Student: The site on this target, the bacterial addiction module toxin RelE, is rich in acidic and polar side chains, with a lysine and a few hydrophobic residues among them. How does a nanobody compete with water for such a surface? Here are the sequences.

Target: MFDLKNTKYHVQYTSRFKKEYKKVIKQGKNKEKFLEVLNKIANGEELETKYRNHKLINNNIFKDCYECHISPDWLLVYIVQDEKLVLVLFATGSHSDLFNM

Starting nanobody: DVQLVESGGGLVQPGGSLRLSCAASGFTFSSYDMGWFRQAPGKEREFIGAIEWDGGSTWYAYSEKGRFTISRDNSKNTLYLQMNSLRPEDTAVYYCAATKRPRFRKSLVNYWGQGTLVTVSS

Here is the predicted structure of the unmutated complex.
Amino acid sequence: MFDLKNTKYHVQYTSRFKKEYKKVIKQGKNKEKFLEVLNKIANGEELETKYRNHKLINNNIFKDCYECHISPDWLLVYIVQDEKLVLVLFATGSHSDLFNM
Amino acid sequence: DVQLVESGGGLVQPGGSLRLSCAASGFTFSSYDMGWFRQAPGKEREFIGAIEWDGGSTWYAYSEKGRFTISRDNSKNTLYLQMNSLRPEDTAVYYCAATKRPRFRKSLVNYWGQGTLVTVSS
Repeated sequence: MFDLKNTKYHVQYTSRFKKEYKKVIKQGKNKEKFLEVLNKIANGEELETKYRNHKLINNNIFKDCYECHISPDWLLVYIVQDEKLVLVLFATGSHSDLFNM
Repeated sequence: DVQLVESGGGLVQPGGSLRLSCAASGFTFSSYDMGWFRQAPGKEREFIGAIEWDGGSTWYAYSEKGRFTISRDNSKNTLYLQMNSLRPEDTAVYYCAATKRPRFRKSLVNYWGQGTLVTVSS
């Protein structure tokens, strides 16, 4: 569970994301960098171009998802539900881990 | 005519406090989410935090970690930013902003103020 104080969107996550996040953190990825980016998304803030935020097109596994780069080899896949003000964290990991399934 | 007029900026020493105000007119203030942005020289305008139209909840940029408090008084059509423990890095022009969109993004802001300069000098 992420300890974000008062964000515009309520953060939820899939069981897939939970497992993948634990793996990435065990590999030594910077949790504070993830929390910074997550906080921006959960507030509905504009993501800087370095995060390469974009909508995934024609993806049957990640339907209606966005993808951004926490860092060059660390991706976050998420869904924004504006009507419910909910942010769902769907998957995370390297490009190979997420797209070579 | 819609106006957002910031005030309360000025020179303050590191560790000091300032309270900024944003007086609104020309629109139904109580129907808009309100927020604060700042822009330091040579940098892009960055989000600080925001407050719901009815004052029900607030949310802040990750970097602000409890030093800043946003409030509003709908009876006076005024938005506030309380800034404590100020640092030289807080030197910027501070802008208030209004939106009816769920995402408080620069491109989705309906109305911007003209800004007030805050200088934190050691």

Tutor: We can explore that through mutations, comparing each design with the best so far, the baseline. Every structure and every effect on binding here is computed, not measured. Numbering runs sequentially along each chain and follows no antibody scheme.

Student: The binder's T58, in CDR2, only grazes the target's N6. If we introduce T58S, should we expect the binder to improve?

Tutor: No, expect no meaningful change. Serine grazes N6 too, and the binder's K106 now rests against target E46. Threonine's methyl group seems to contribute little. The starting design remains the baseline.

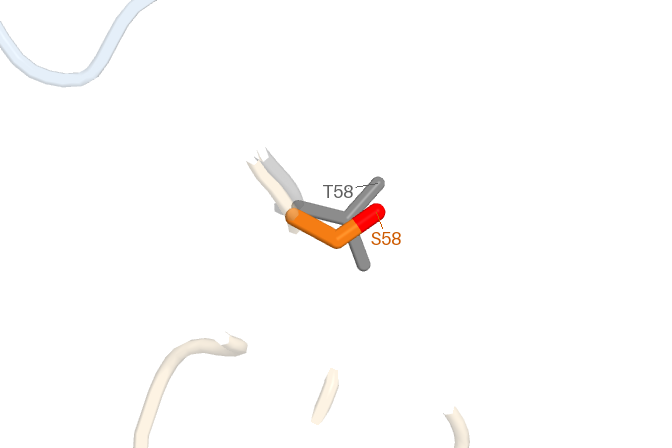
Close-up of T58S, with the old side chain gray and the new one orange; target residues, blue when shown, are too distant to appear. Here and below, any dashes link polar atoms that lie close in one sampled model; only those that persist from model to model count as bonds in the text.

Student: W59, also in CDR2, lies against the target's T7, K8 and N43. Does W59L strengthen or weaken the complex?

Tutor: It is predicted to weaken it greatly. The binder can no longer be placed reliably, so its contacts are unknown. Leucine is hydrophobic, but probably lacks the broad, flat surface with which tryptophan spans two target loops.

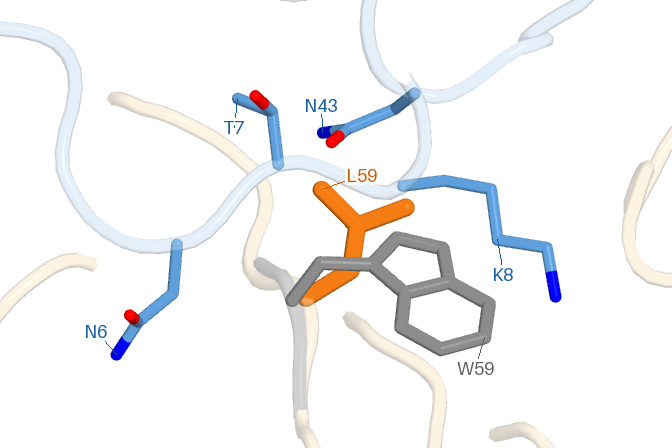
W59L laid onto the baseline pose, with target N6, T7, K8 and N43.

Student: D33 in CDR1 forms a salt bridge with target K8, and binder T58 sits at the edge of target N6. Would D33S/T58N bind any differently from the baseline?

Tutor: No, essentially no differently in the prediction. S33 has no lasting contact, but the binder's E52 takes over the bridge to K8. N58 hydrogen bonds to N6, and binder K106 meets target E46. The gains may simply offset the loss, and neither mutation is kept.

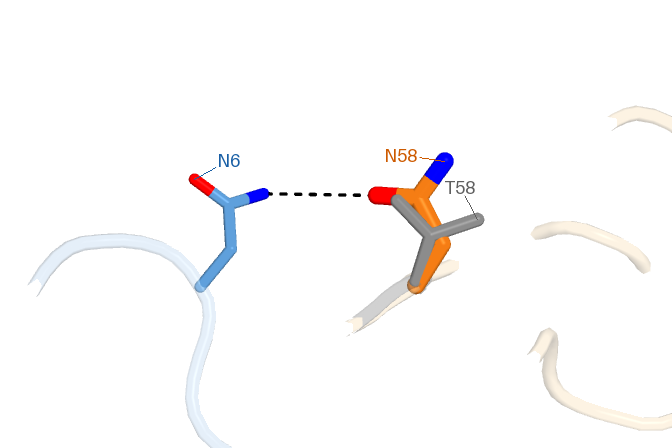
T58N beside the target's N6.

Student: W59Q/R105H changes the tryptophan on target T7, K8 and N43, plus a CDR3 arginine that hydrogen bonds to the target's G44 backbone and leans on E46. Would it bind better or worse?

Tutor: Far worse, as modelled, with no dependable pose. Given W59L, I suspect the missing tryptophan, though the histidine's share can't be separated out.

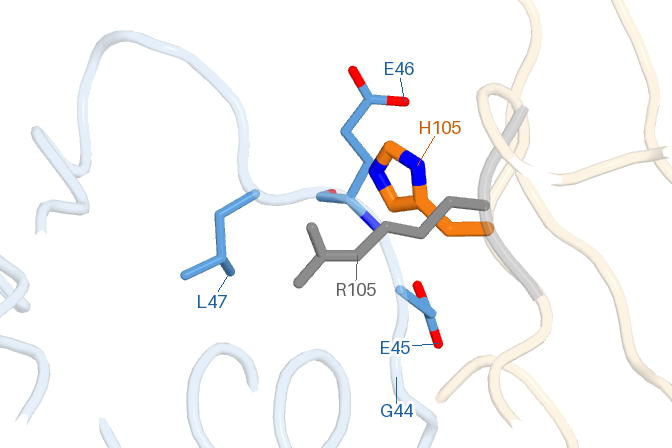
R105H laid onto the baseline pose, with target G44, E45, E46 and L47.

Student: P102 in CDR3 rests on target D82, while binder T58 brushes target N6. What's the verdict on T58A/P102E?

Tutor: Unfavourable, with weaker predicted binding. A58 still brushes N6, and E102 only skims the target's K8, Y9 and D82. New hydrogen bonds from binder K65 to target N39 and the K5 backbone don't compensate. Losing proline's rigidity, or placing an acid near D82, could be responsible, but neither mutation is isolated.

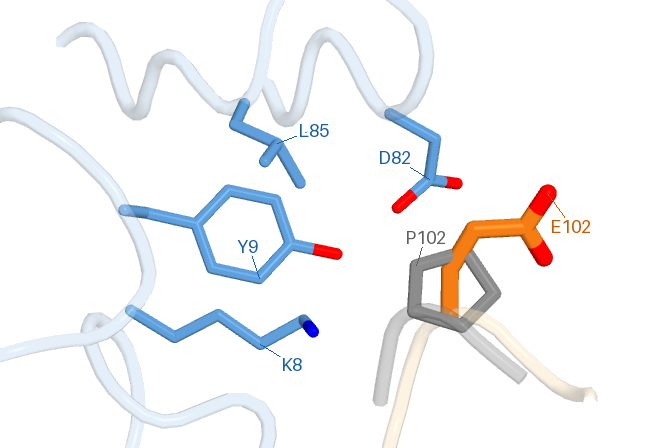
P102E among the target's K8, Y9, D82 and L85.

Student: Binder R105 contacts the target's G44 backbone and E46. Should we expect an improvement from R105N?

Tutor: No, expect about the same binding, so the baseline stands. Asparagine still touches E46 but loses the bond to G44. Binder F104 now pairs its backbone with G44's, and W59 hydrogen bonds to the target's N43 backbone, while binder Y60 loses its bond to target N39. It looks like an even trade, suggesting that a positive charge is dispensable here.

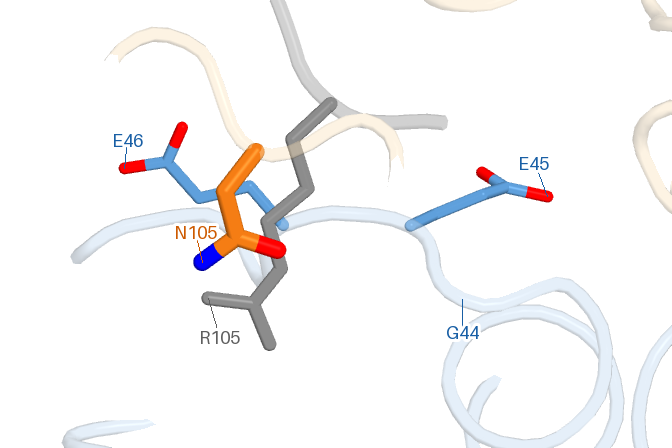
R105N beside the target's G44, E45 and E46.

Student: R103 in CDR3 lies against target Y9, G44 and V80 and forms a salt bridge with D82. Does R103S/R105H, which also replaces the arginine on target G44 and E46, strengthen or weaken the complex?

Tutor: It weakens the modelled complex and leaves the binder's placement uncertain. Since position 105 tolerates asparagine, shortening R103 is a plausible cause, although histidine may carry its own cost.

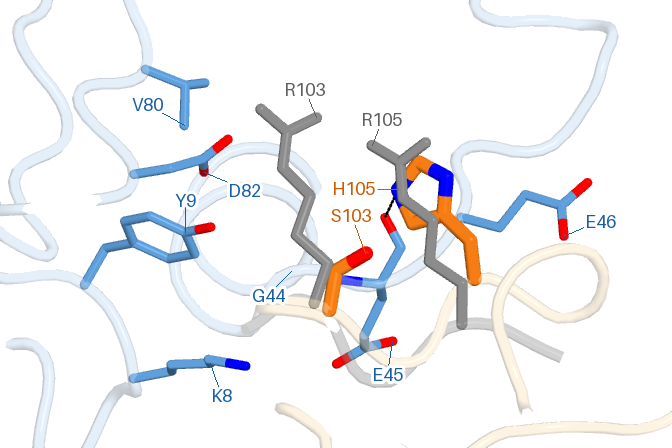
R103S/R105H with target K8, Y9, G44, E45, E46, V80 and D82.

Student: Binder W59 covers target T7, N43 and the positively charged K8. Would W59D bind any differently?

Tutor: Yes, much more weakly, by the prediction, and no reliable pose emerges. Aspartate could in principle pair with lysine, but that apparently cannot replace a large ring's packing.

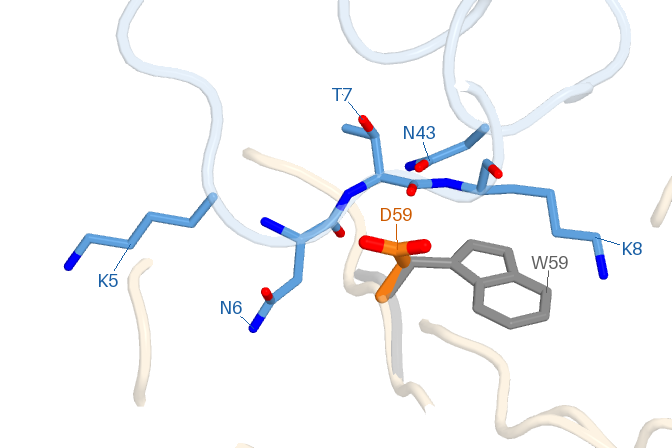
W59D laid onto the baseline pose, with target K5, N6, T7, K8 and N43.

Student: R103K keeps the charge of the arginine that touches target Y9, G44, V80 and D82. Would it bind better or worse?

Tutor: Neither; it is computed to be about the same, and arginine stays. Lysine touches only G44, and binder D33 loses its bridge to target K8, while binder Y60 gains packing and a backbone hydrogen bond with target N6. The D82 salt bridge thus seems replaceable, at least with a long, positive side chain still present.

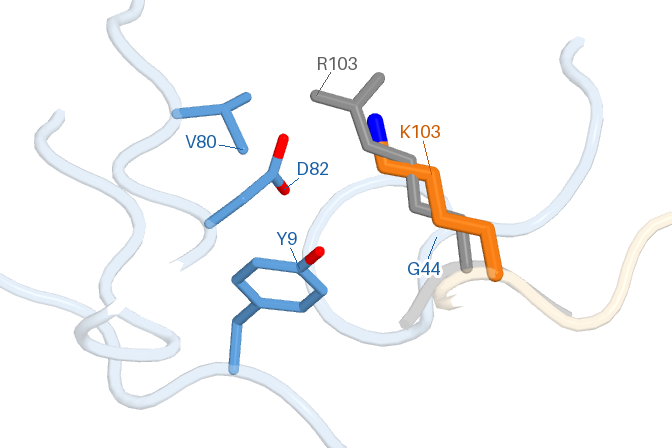
R103K with the target's Y9, G44, V80 and D82.

Student: What's the verdict on T58L/P102H, replacing the threonine near target N6 and the proline on target D82?

Tutor: Very unfavourable, with much weaker predicted binding and no trustworthy pose. Both designs that replace P102 decline, which hints that proline shapes CDR3. Both also alter position 58, however, so the cause stays open.

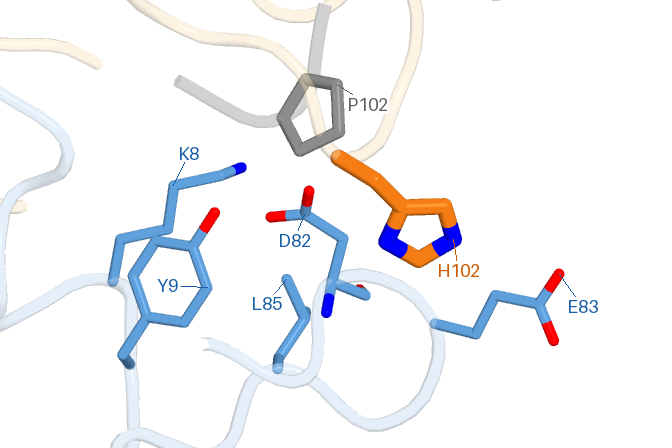
P102H with target K8, Y9, D82, E83 and L85.

Student: D54 in CDR2 has no persistent contact with the target. If we introduce D54S, should we expect the binder to improve?

Tutor: Yes, improvement is expected, and D54S joins the baseline. Serine has no persistent contact either, and binder R103 loses its packing against target Y9, so the contacts don't explain the gain. Removing a negative charge might ease longer-range repulsion from this acidic site.

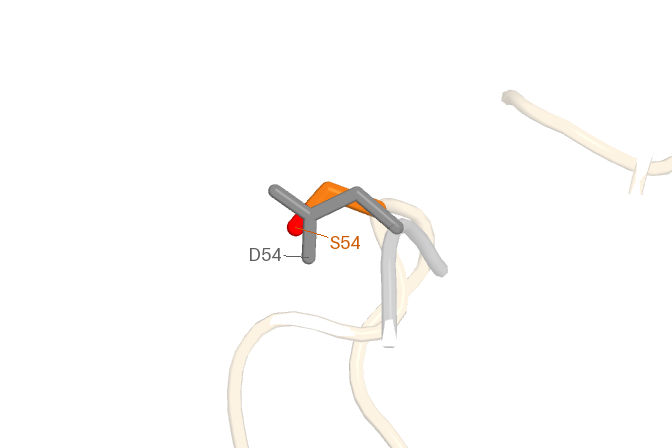
D54S, with no target residue near enough to draw.

Student: On that baseline, W59Q/R105N replaces the ring on target T7, K8 and N43 and the arginine on target G44 and E46. Does it strengthen or weaken the complex?

Tutor: It weakens it sharply in the prediction, leaving no well-defined arrangement. R105N alone is neutral in the starting design, so the likely problem is that glutamine cannot stand in for tryptophan.

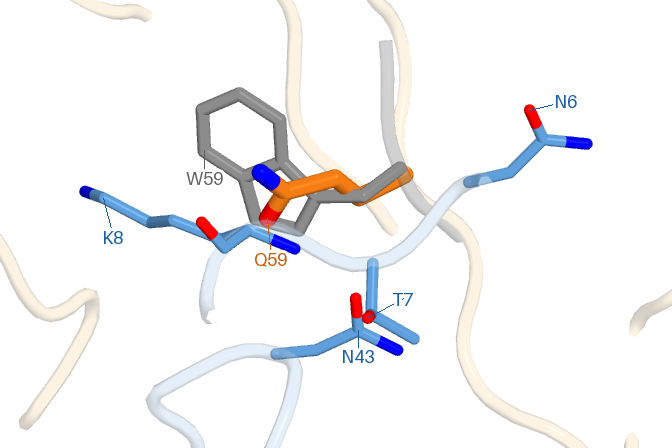
W59Q with the target's N6, T7, K8 and N43.

Student: Would T58S/W59I bind any differently? The threonine skims target N6, and the tryptophan covers target T7, K8 and N43.

Tutor: Yes, it is expected to bind far more weakly, and its pose is unresolved. T58S alone makes little difference, which points to isoleucine. As with leucine, hydrophobicity seems insufficient without tryptophan's size and shape.

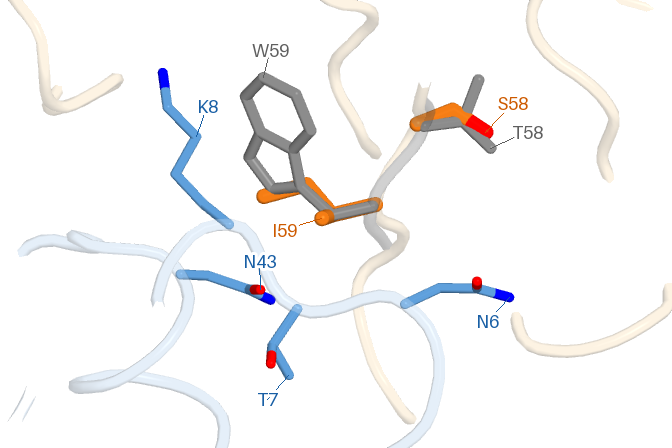
T58S/W59I laid onto the baseline pose, with target N6, T7, K8 and N43.

Student: K106 in CDR3 just reaches target E46. Would K106Y bind better or worse than the baseline?

Tutor: Worse, as computed. Tyrosine does settle against E46, and binder R103 regains target Y9, but binder R105 loses its hydrogen bond to target G44. That loss, with no replacement bond, and the removal of a positive charge near glutamate may outweigh the added packing.

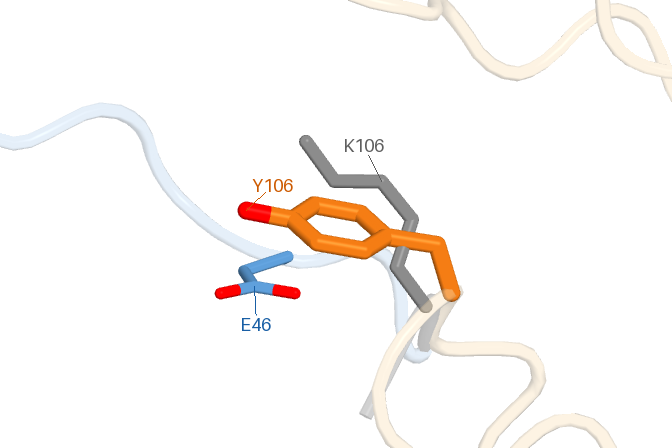
K106Y beside the target's E46.

Student: Binder R103 now lies against target G44 and V80 and pairs with D82. What's the verdict on R103F?

Tutor: Strongly unfavourable for predicted binding. Phenylalanine instead touches target Y9 and D82, with no salt bridge, and binder R105 loses its bond to G44. Since lysine is tolerated without that bridge, the trouble may be a rigid, uncharged ring beside an acid.

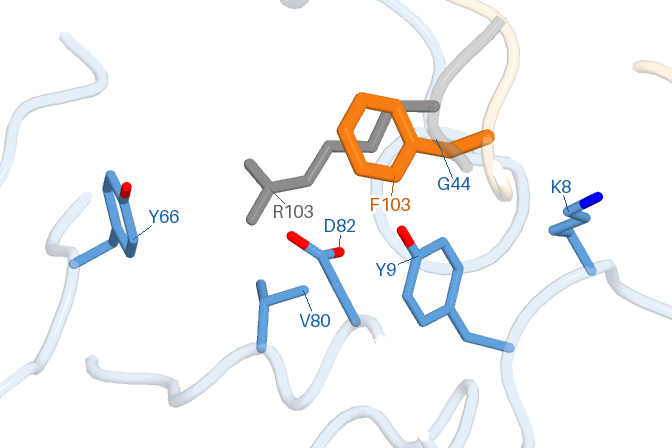
R103F among target K8, Y9, G44, Y66, V80 and D82.

Student: Should we expect K106F to improve on the lysine and its glancing contact with target E46?

Tutor: No, expect a decline. Phenylalanine hardly reaches E46, and the bond from binder R105 to target G44 disappears again. Both aromatic replacements fare worse, suggesting that lysine's charge or flexibility suits this position.

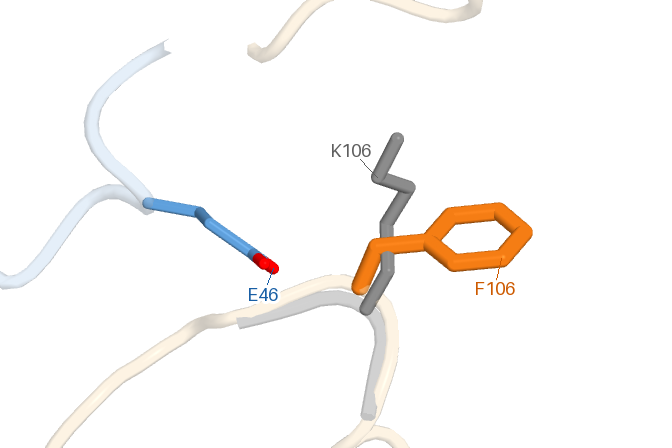
K106F beside the target's E46.

Student: R103P/L108N changes the arginine on target G44, V80 and D82, plus a CDR3 leucine with no stable target contact. Does it strengthen or weaken the complex?

Tutor: It is predicted to weaken it. P103 retains only G44, N108 makes no stable contact, and binder P102 comes away from D82. Losing the long, positive side chain is a reasonable explanation, though L108N may contribute.

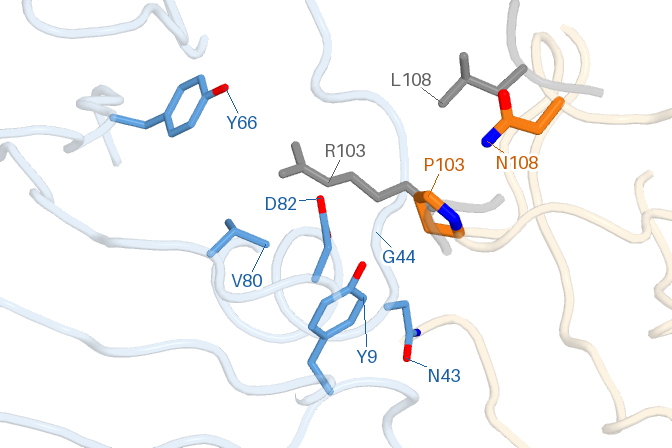
R103P/L108N with target Y9, N43, G44, Y66, V80 and D82.

Student: G56 in CDR2 has no lasting target contact, while binder R105 bonds to the target's G44 backbone and touches E46. Would G56S/R105Y bind better or worse?

Tutor: Far better, in the prediction, so both mutations are kept. S56 makes no lasting contact, while Y105 lies along target G44, E45 and E46. Binder W59 gains a hydrogen bond to the target's N43 backbone, and binder F104 pairs backbones with G44. Those bonds also appear with the neutral R105N, so tyrosine's broader packing may be the difference. S56 could also help by restraining CDR2, and neither mutation can take sole credit.

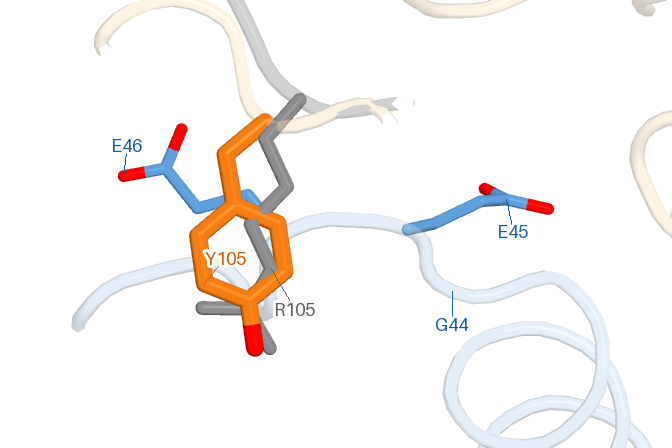
R105Y with the target's G44, E45 and E46.

Student: Which design is best overall?

Tutor: D54S/G56S/R105Y, which is predicted to bind far better than the starting nanobody and has a confidently modelled interface.

Its sequence: DVQLVESGGGLVQPGGSLRLSCAASGFTFSSYDMGWFRQAPGKEREFIGAIEWSGSSTWYAYSEKGRFTISRDNSKNTLYLQMNSLRPEDTAVYYCAATKRPRFYKSLVNYWGQGTLVTVSS

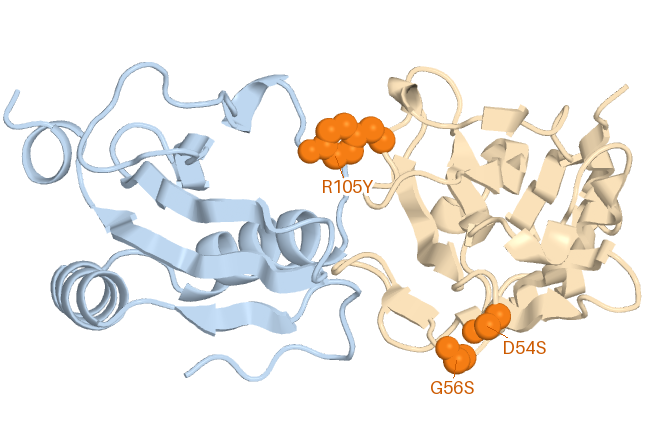
The whole final complex, with the target pale blue, the binder pale orange and the side chains that differ from the start as orange spheres.

Student: So what does this target want from a binder?

Tutor: The predictions most consistently favor tryptophan at binder position 59, spread across target T7, K8 and N43. In CDR3, they favor a long, positive side chain at 103, where arginine pairs with target D82 and lysine is tolerated, and lysine over an aromatic ring at 106, near target E46. With less certainty, because the mutations come in pairs, they favor proline at 102 and tyrosine at 105 together with serine at 56. Serine is also preferred to aspartate at 54, despite making no steady contact.

Around these, binder D33 pairs with target K8, and the nanobody's framework adds support: F47 against target E45, the Y60 backbone bonded to target N39 and N43, and Y62 along the target helix at E32, L35, E36 and N39. Those framework positions are never mutated, so their importance is inferred from contacts alone.

The predictions argue against shrinking W59, removing the positive charge at 103, or assuming that a ring helps everywhere. On this polar site, they favor aromatic faces laid along the target's loops, hydrogen bonds to its exposed backbone, and flexible positive side chains at 103 and 106.